Mutations in a minibinder against holo-[acyl-carrier-protein] synthase

The target was holo-[acyl-carrier-protein] synthase from Alicyclobacillaceae.

Target sequence: MSAEGETGVILGMGTDVVEIHRIRQAYERYGERLLLRVLAPGELAAAARMVEPRRIEYLAGRFAAKEALAKAAGMGLGRLRMAAVEVRLTPSGLTAVWLDAGMAQAFAGEAWHVSIAHGRTVAVATAIRERRDGAETSGRART

Starting binder sequence: DEEEEYDFYVESNPKSPVAKFTLLAARAAERSKADGPNSPLSRFLRAMKLAKGDDELFDRLYNQ

This is the structural model for those sequences.
Amino acid sequence: MSAEGETGVILGMGTDVVEIHRIRQAYERYGERLLLRVLAPGELAAAARMVEPRRIEYLAGRFAAKEALAKAAGMGLGRLRMAAVEVRLTPSGLTAVWLDAGMAQAFAGEAWHVSIAHGRTVAVATAIRERRDGAETSGRART
Amino acid sequence: DEEEEYDFYVESNPKSPVAKFTLLAARAAERSKADGPNSPLSRFLRAMKLAKGDDELFDRLYNQ
């Protein structure tokens, strides 16, 4: 009996680049509606405790990260409800928490790694989708 | 025509392989500074503008 459940296979990867000034302009125009479309509830709470320019930079990073997640998931643009995924900090780094029940089930047993870099004018995010092999190999992939 | 080293802020663990890759991508993006009219952000903002607060119309537009 092997404990090889820790072995991972990369199933997908995505990256996205966002110009921060474009997020700022959109926030000036759309205000809270932009936040509600992009941010999950926990992220909204975090953003509410921020002041400018940090809130705009945070929003830009989260937008980039959620587009990177959609790419890593193999989803077309717009098919990911951004507010239904939270990019959450854990001891091992940023991960994705899938708040939509269908996606949470579809991605069960997978690990998601996220990174967000903030430059002077851009935010860039990368998402890596990893399947952990061996943790449950009974052939119960079907329901 | 040498460019100055630009400090980037990386959220969470900057030493991870994914963070190192992301930092390299960010440096390249700063040099180009283009996200184009077909970028995800451009499509998102176009949908925001055209939908005028109609959520069903936004979803239809953004999925195109």

No measurements enter this document; every structure and effect was predicted.

1. According to the structural model, Y6->L left binding to the target essentially unaffected. In the binder's first helix, Y6 had rested against the target's loop residues G119 and R120, whereas leucine made no lasting contact. The ring therefore appeared dispensable, and the starting design remained the parent sequence.

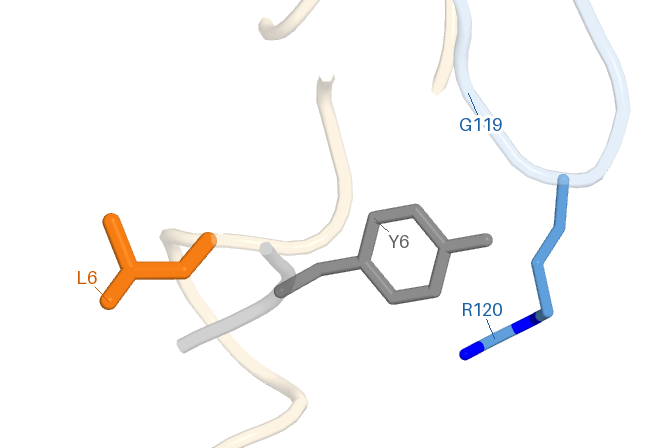
Y6->L beside target G119 and R120, with the old side chain in gray, the new one in orange and target residues in blue. In every panel, a dashed line is a polar contact in that particular model; the text goes by what most predictions agree on, which may be fewer bonds.

2. The variant combining S39->Y and K49->F was predicted to be affinity-lowering and was dropped. Binder loop residue S39 had grazed target R22, and K49, in the third helix, had formed a backbone hydrogen bond with target Y30. The variant could not be placed reliably on the target, so neither new aromatic ring could be singled out as the cause.

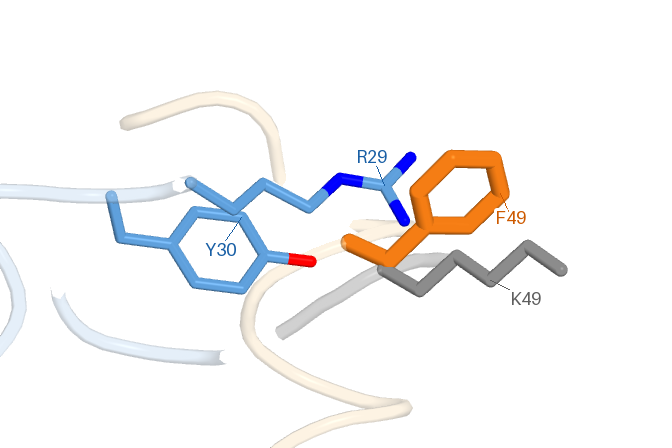
K49->F with target R29 and Y30.

3. With F8->L introduced, the predicted affinity of the binder rose, and this variant became the parent sequence. The loop phenylalanine had lain against target H118 and G119, which the smaller leucine only brushed. Binder Y6 also lost its contact with G119. The contacts did not explain the gain.

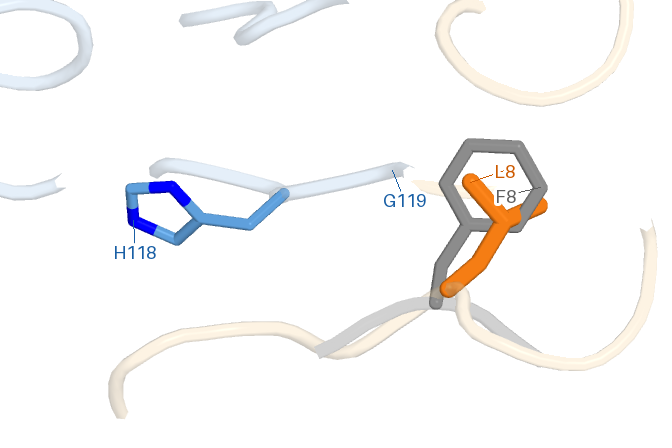
F8->L beside target H118 and G119.

4. Introducing F58->Y kept the computed affinity about level, and the mutation was not retained. Either ring, projecting from the binder's fourth helix, lay against target R37. Aromatic faces pair well with arginine, and the added hydroxyl apparently contributed little.

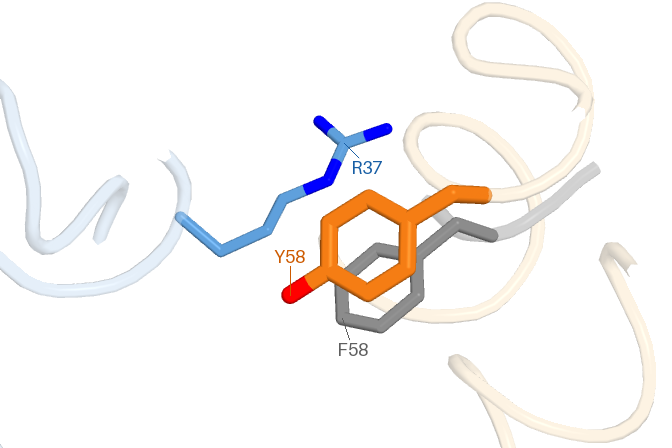
F58->Y beside target R37.

5. By the model's reckoning, the variant with L8->F, L23->V and R43->T was a weaker binder than the parent sequence, which was kept. F8 regained its packing on target H118 and G119. Position 23, in the second helix, still skimmed target A117, and position 43, in the third, still met target L77. Binder V10 lost contact with target A117, and binder E30 with target G119 and R120. The decline agreed with the earlier preference for L8, although the other mutations may have contributed.

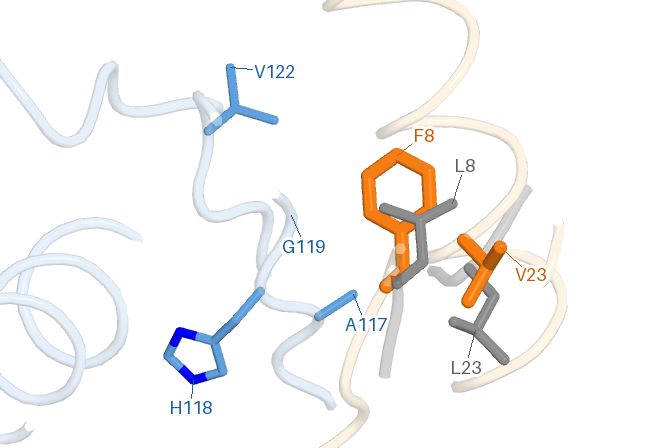
L8->F and L23->V with target A117, H118, G119 and V122.

6. The variant carrying D7->L and F44->Q was judged strongly detrimental to predicted binding and was discarded. Binder loop residue D7 had only skirted target H118 to R120, but F44, in the third helix, had nestled among target L34, R37, V38, F63 and M82. No dependable binding arrangement emerged. Placing a polar amide in this largely hydrophobic pocket was the likelier cause, though it was not tested alone.

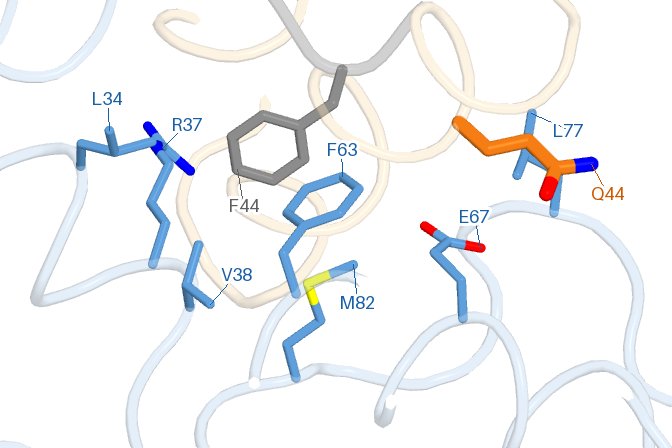
F44->Q, with the variant laid onto the earlier design's pose, among target L34, R37, V38, F63, E67, L77 and M82.

7. According to the structural model, E5->K together with N63->F increased binding, and both entered the parent sequence. Position 5, in the first helix, had no stable target contact with either charge. Near the binder's C terminus, N63 had met only target G78, whereas phenylalanine spread along the loop from G78 through R79 and L80 to R81. Binder D55 also gained a backbone hydrogen bond with target R37. The ring's broader packing plausibly drove the gain, but a contribution from the charge reversal could not be excluded.

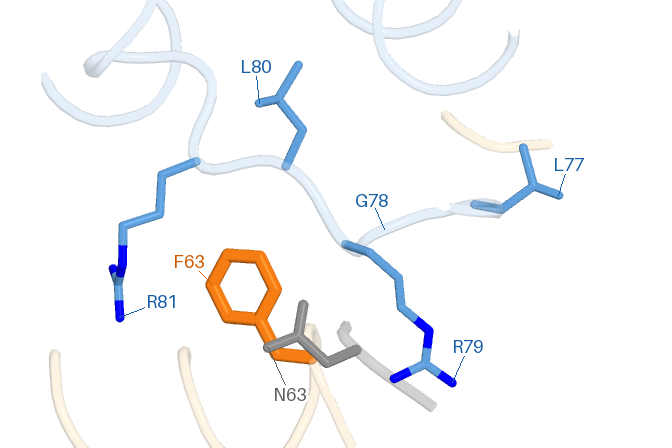
N63->F along the target loop from L77 to R81.

8. The combination of Y6->L, N13->P and A34->V was computed to be affinity-lowering and was set aside. L6 gave up the tyrosine's contact with target R120, while V34, in a binder loop, newly reached target V17. In another loop, N13 had hydrogen-bonded to the backbone of target S92; proline lay against S92 and G93 but could not donate that bond. Since Y6->L had been neutral alone, the lost bond or proline's rigidity was a reasonable suspect.

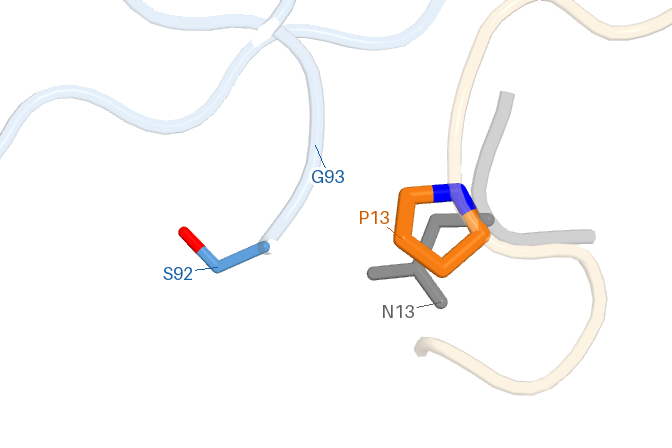
N13->P beside target S92 and G93.

9. With D59->Q introduced, the modelled affinity fell, so aspartate was retained. From the fourth helix, D59 had formed salt bridges with target R37 and R81, whereas neutral glutamine merely brushed R81. The backbone hydrogen bond between binder D55 and target R37 also disappeared. This single mutation suggested that the arginine-rich patch called for a negative charge.

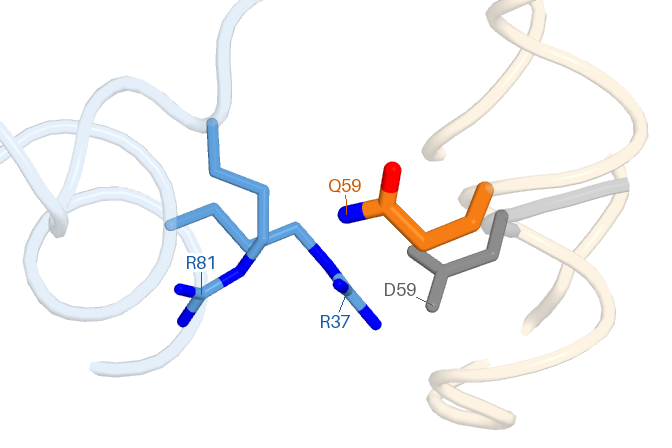
D59->Q with target R37 and R81.

10. Introducing E11->L and A29->F sharply lowered the predicted affinity, and neither was kept. Binder loop residue E11 had formed a salt bridge with target R62, a backbone hydrogen bond with target I116 and a hydrogen bond with target H118. Leucine held none of these, and nearby binder Y9 lost its backbone pairing with H118. In the second helix, F29 kept the contact with target V17 and added V124. Release of the loop from the target's strand probably outweighed that packing, although the larger ring may itself have been disruptive.

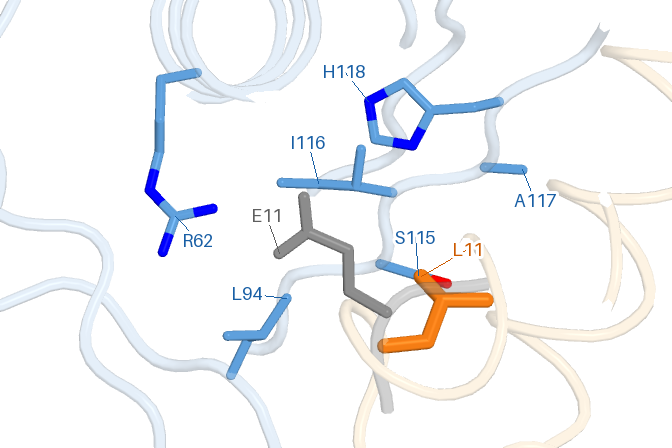
E11->L with target R62, L94 and S115 to H118.

11. By the model's reckoning, the variant with A19->I, D35->S and R43->L bound far more weakly than the parent sequence and was dropped. Binder A19, in the second helix, had lightly touched target S115, and binder R43 had skimmed target L77 and G78. Loop residue D35 had formed a salt bridge with target R22, despite lying near the like-charged target E19. The variant's placement was too uncertain to distinguish loss of that bridge from crowding by isoleucine or an effect of L43.

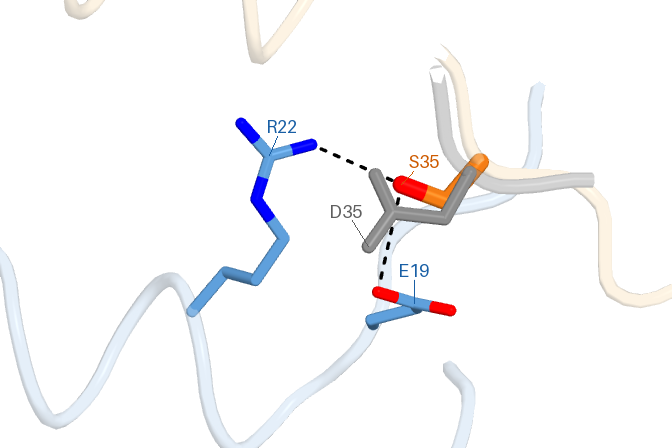
D35->S with target E19 and R22.

12. The E30->A variant was rated detrimental to predicted binding, and glutamate stayed. From the second helix, E30 had lain along target G119 to V122, hydrogen-bonding to the backbone of R120, T121 and V122 and to the T121 side chain. Alanine made no persistent contact. A carboxylate is well suited to accepting bonds from the backbone amides of a turn, which probably explained the cost of removing it.

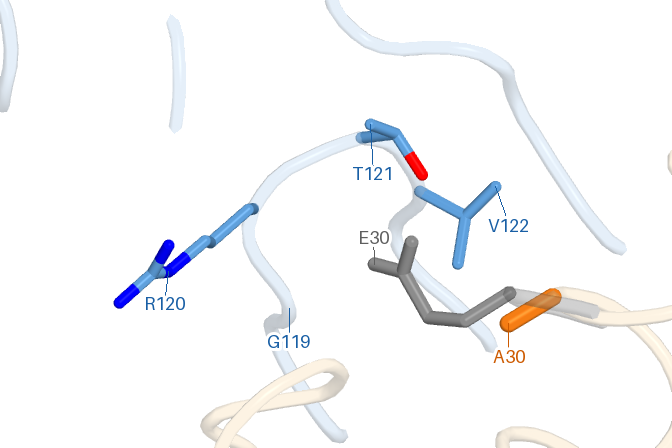
E30->A beside target G119 to V122.

13. According to the structural model, V18->F, A25->N and S39->K together decreased binding, and the parent sequence stood. In the second helix, V18 had packed on the target's sheet at S115, T126 and I128; phenylalanine extended this to H113, V114 and A127. N25, in the same helix, only grazed the sheet, and K39 lost serine's light contact with target R22. Binder F21 and T22 lost contacts with target M13 and A125, respectively. The ring may have displaced its neighbors, but burying a polar amide or placing lysine near R22 could also have been costly.

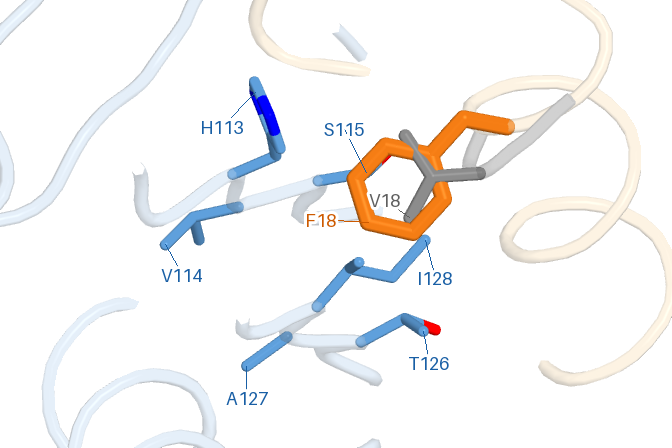
V18->F with target H113 to S115 and T126 to I128.

14. The variant combining Y6->L, V18->L and K33->P was predicted to be affinity-enhancing and became the parent sequence. L6 exchanged packing on target R120 for a backbone hydrogen bond with it. L18 kept target S115 and I128, left T126 and reached H113 and V114. P33 lay against target E19, as lysine had, and may have stiffened its binder loop. Leucine possibly covered the sheet better than valine without the bulk of a ring, but no mutation was isolated as the cause.

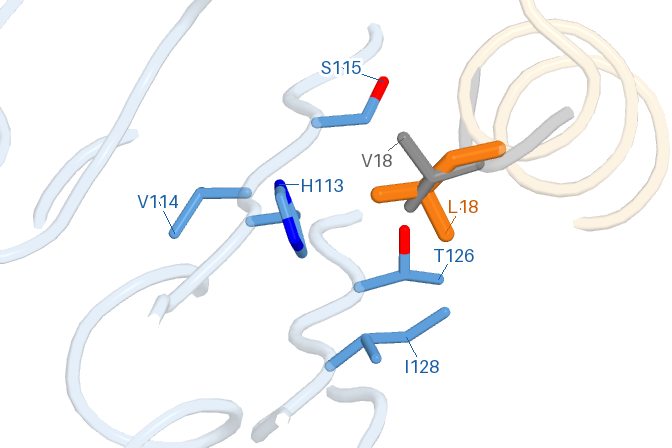
V18->L with target H113 to S115, T126 and I128.

15. With K5->Q and T22->D introduced, the computed affinity fell steeply, and both were rejected. Position 5 remained without a stable target contact. In the second helix, T22 had hydrogen-bonded to target S115 and T126 while packing closely against the sheet. Aspartate kept those bonds but lost packing on I116, A117, A125 and T126. Burial of a charge and loss of threonine's methyl group offered the likeliest explanation.

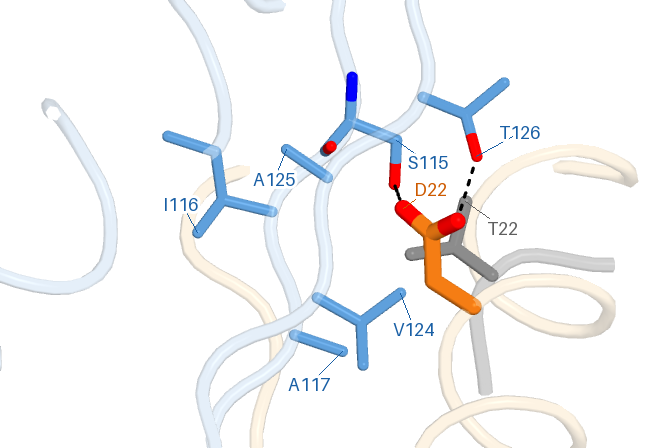
T22->D with target S115 to A117 and V124 to T126.

16. Introducing T22->N, E30->T and L41->F lowered the predicted affinity, leaving the parent sequence unchanged. N22 hydrogen-bonded to the backbone of target S115, V124 and T126 but no longer packed on I116 or A117. The shorter T30 only brushed target T121 and V122. In the third helix, F41 kept leucine's contacts with target R22, I23 and F63 and added target V18. Loss of the E30 hydrogen bonds echoed E30->A, although the other mutations may have shared the cost.

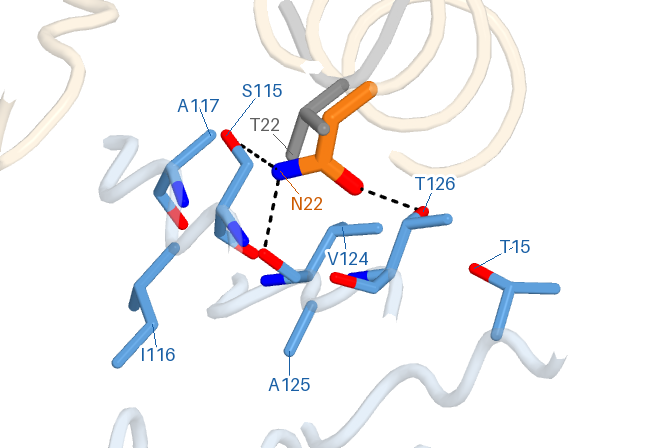
T22->N with target T15, S115 to A117 and V124 to T126.

The best design was variant 14, which carried E5->K, Y6->L, F8->L, V18->L, K33->P and N63->F. It was predicted to bind far better than the starting design, with a confidently modelled interface.

Final binder sequence: DEEEKLDLYVESNPKSPLAKFTLLAARAAERSPADGPNSPLSRFLRAMKLAKGDDELFDRLYFQ

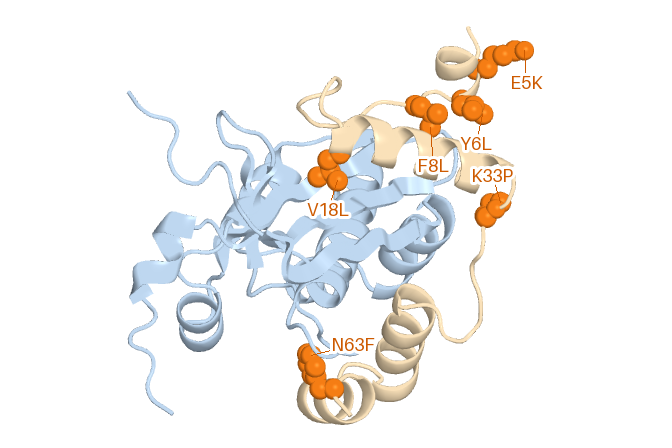
The whole final complex, with the target in pale blue, the binder in pale orange and side chains that differ from the start as orange spheres.

Overall, the predictions favored a binder that gripped both the target's sheet and its neighboring helices. Single mutations gave the clearest evidence: glutamate at binder position 30 for the target's G119 to V122 turn, aspartate at 59 for target R37 and R81, and leucine over phenylalanine at 8. Position 58 accepted either phenylalanine or tyrosine against target R37.

Combined mutations pointed less certainly to further preferences. On the sheet side, these were binder E11 for target R62 and the I116 to H118 strand edge, a hydrogen-bond donor at 13, a medium aliphatic residue at 18 and a small, uncharged threonine at 22. Elsewhere, they were binder D35 for target R22, phenylalanine at 44 for the hydrophobic pocket and an aromatic ring at 63 for the target's G78 to R81 loop. The predictions disfavored removing the acidic anchors, burying a charge at 22 or making 44 polar, and extra contacts from bulky residues did not by themselves ensure better modelled binding.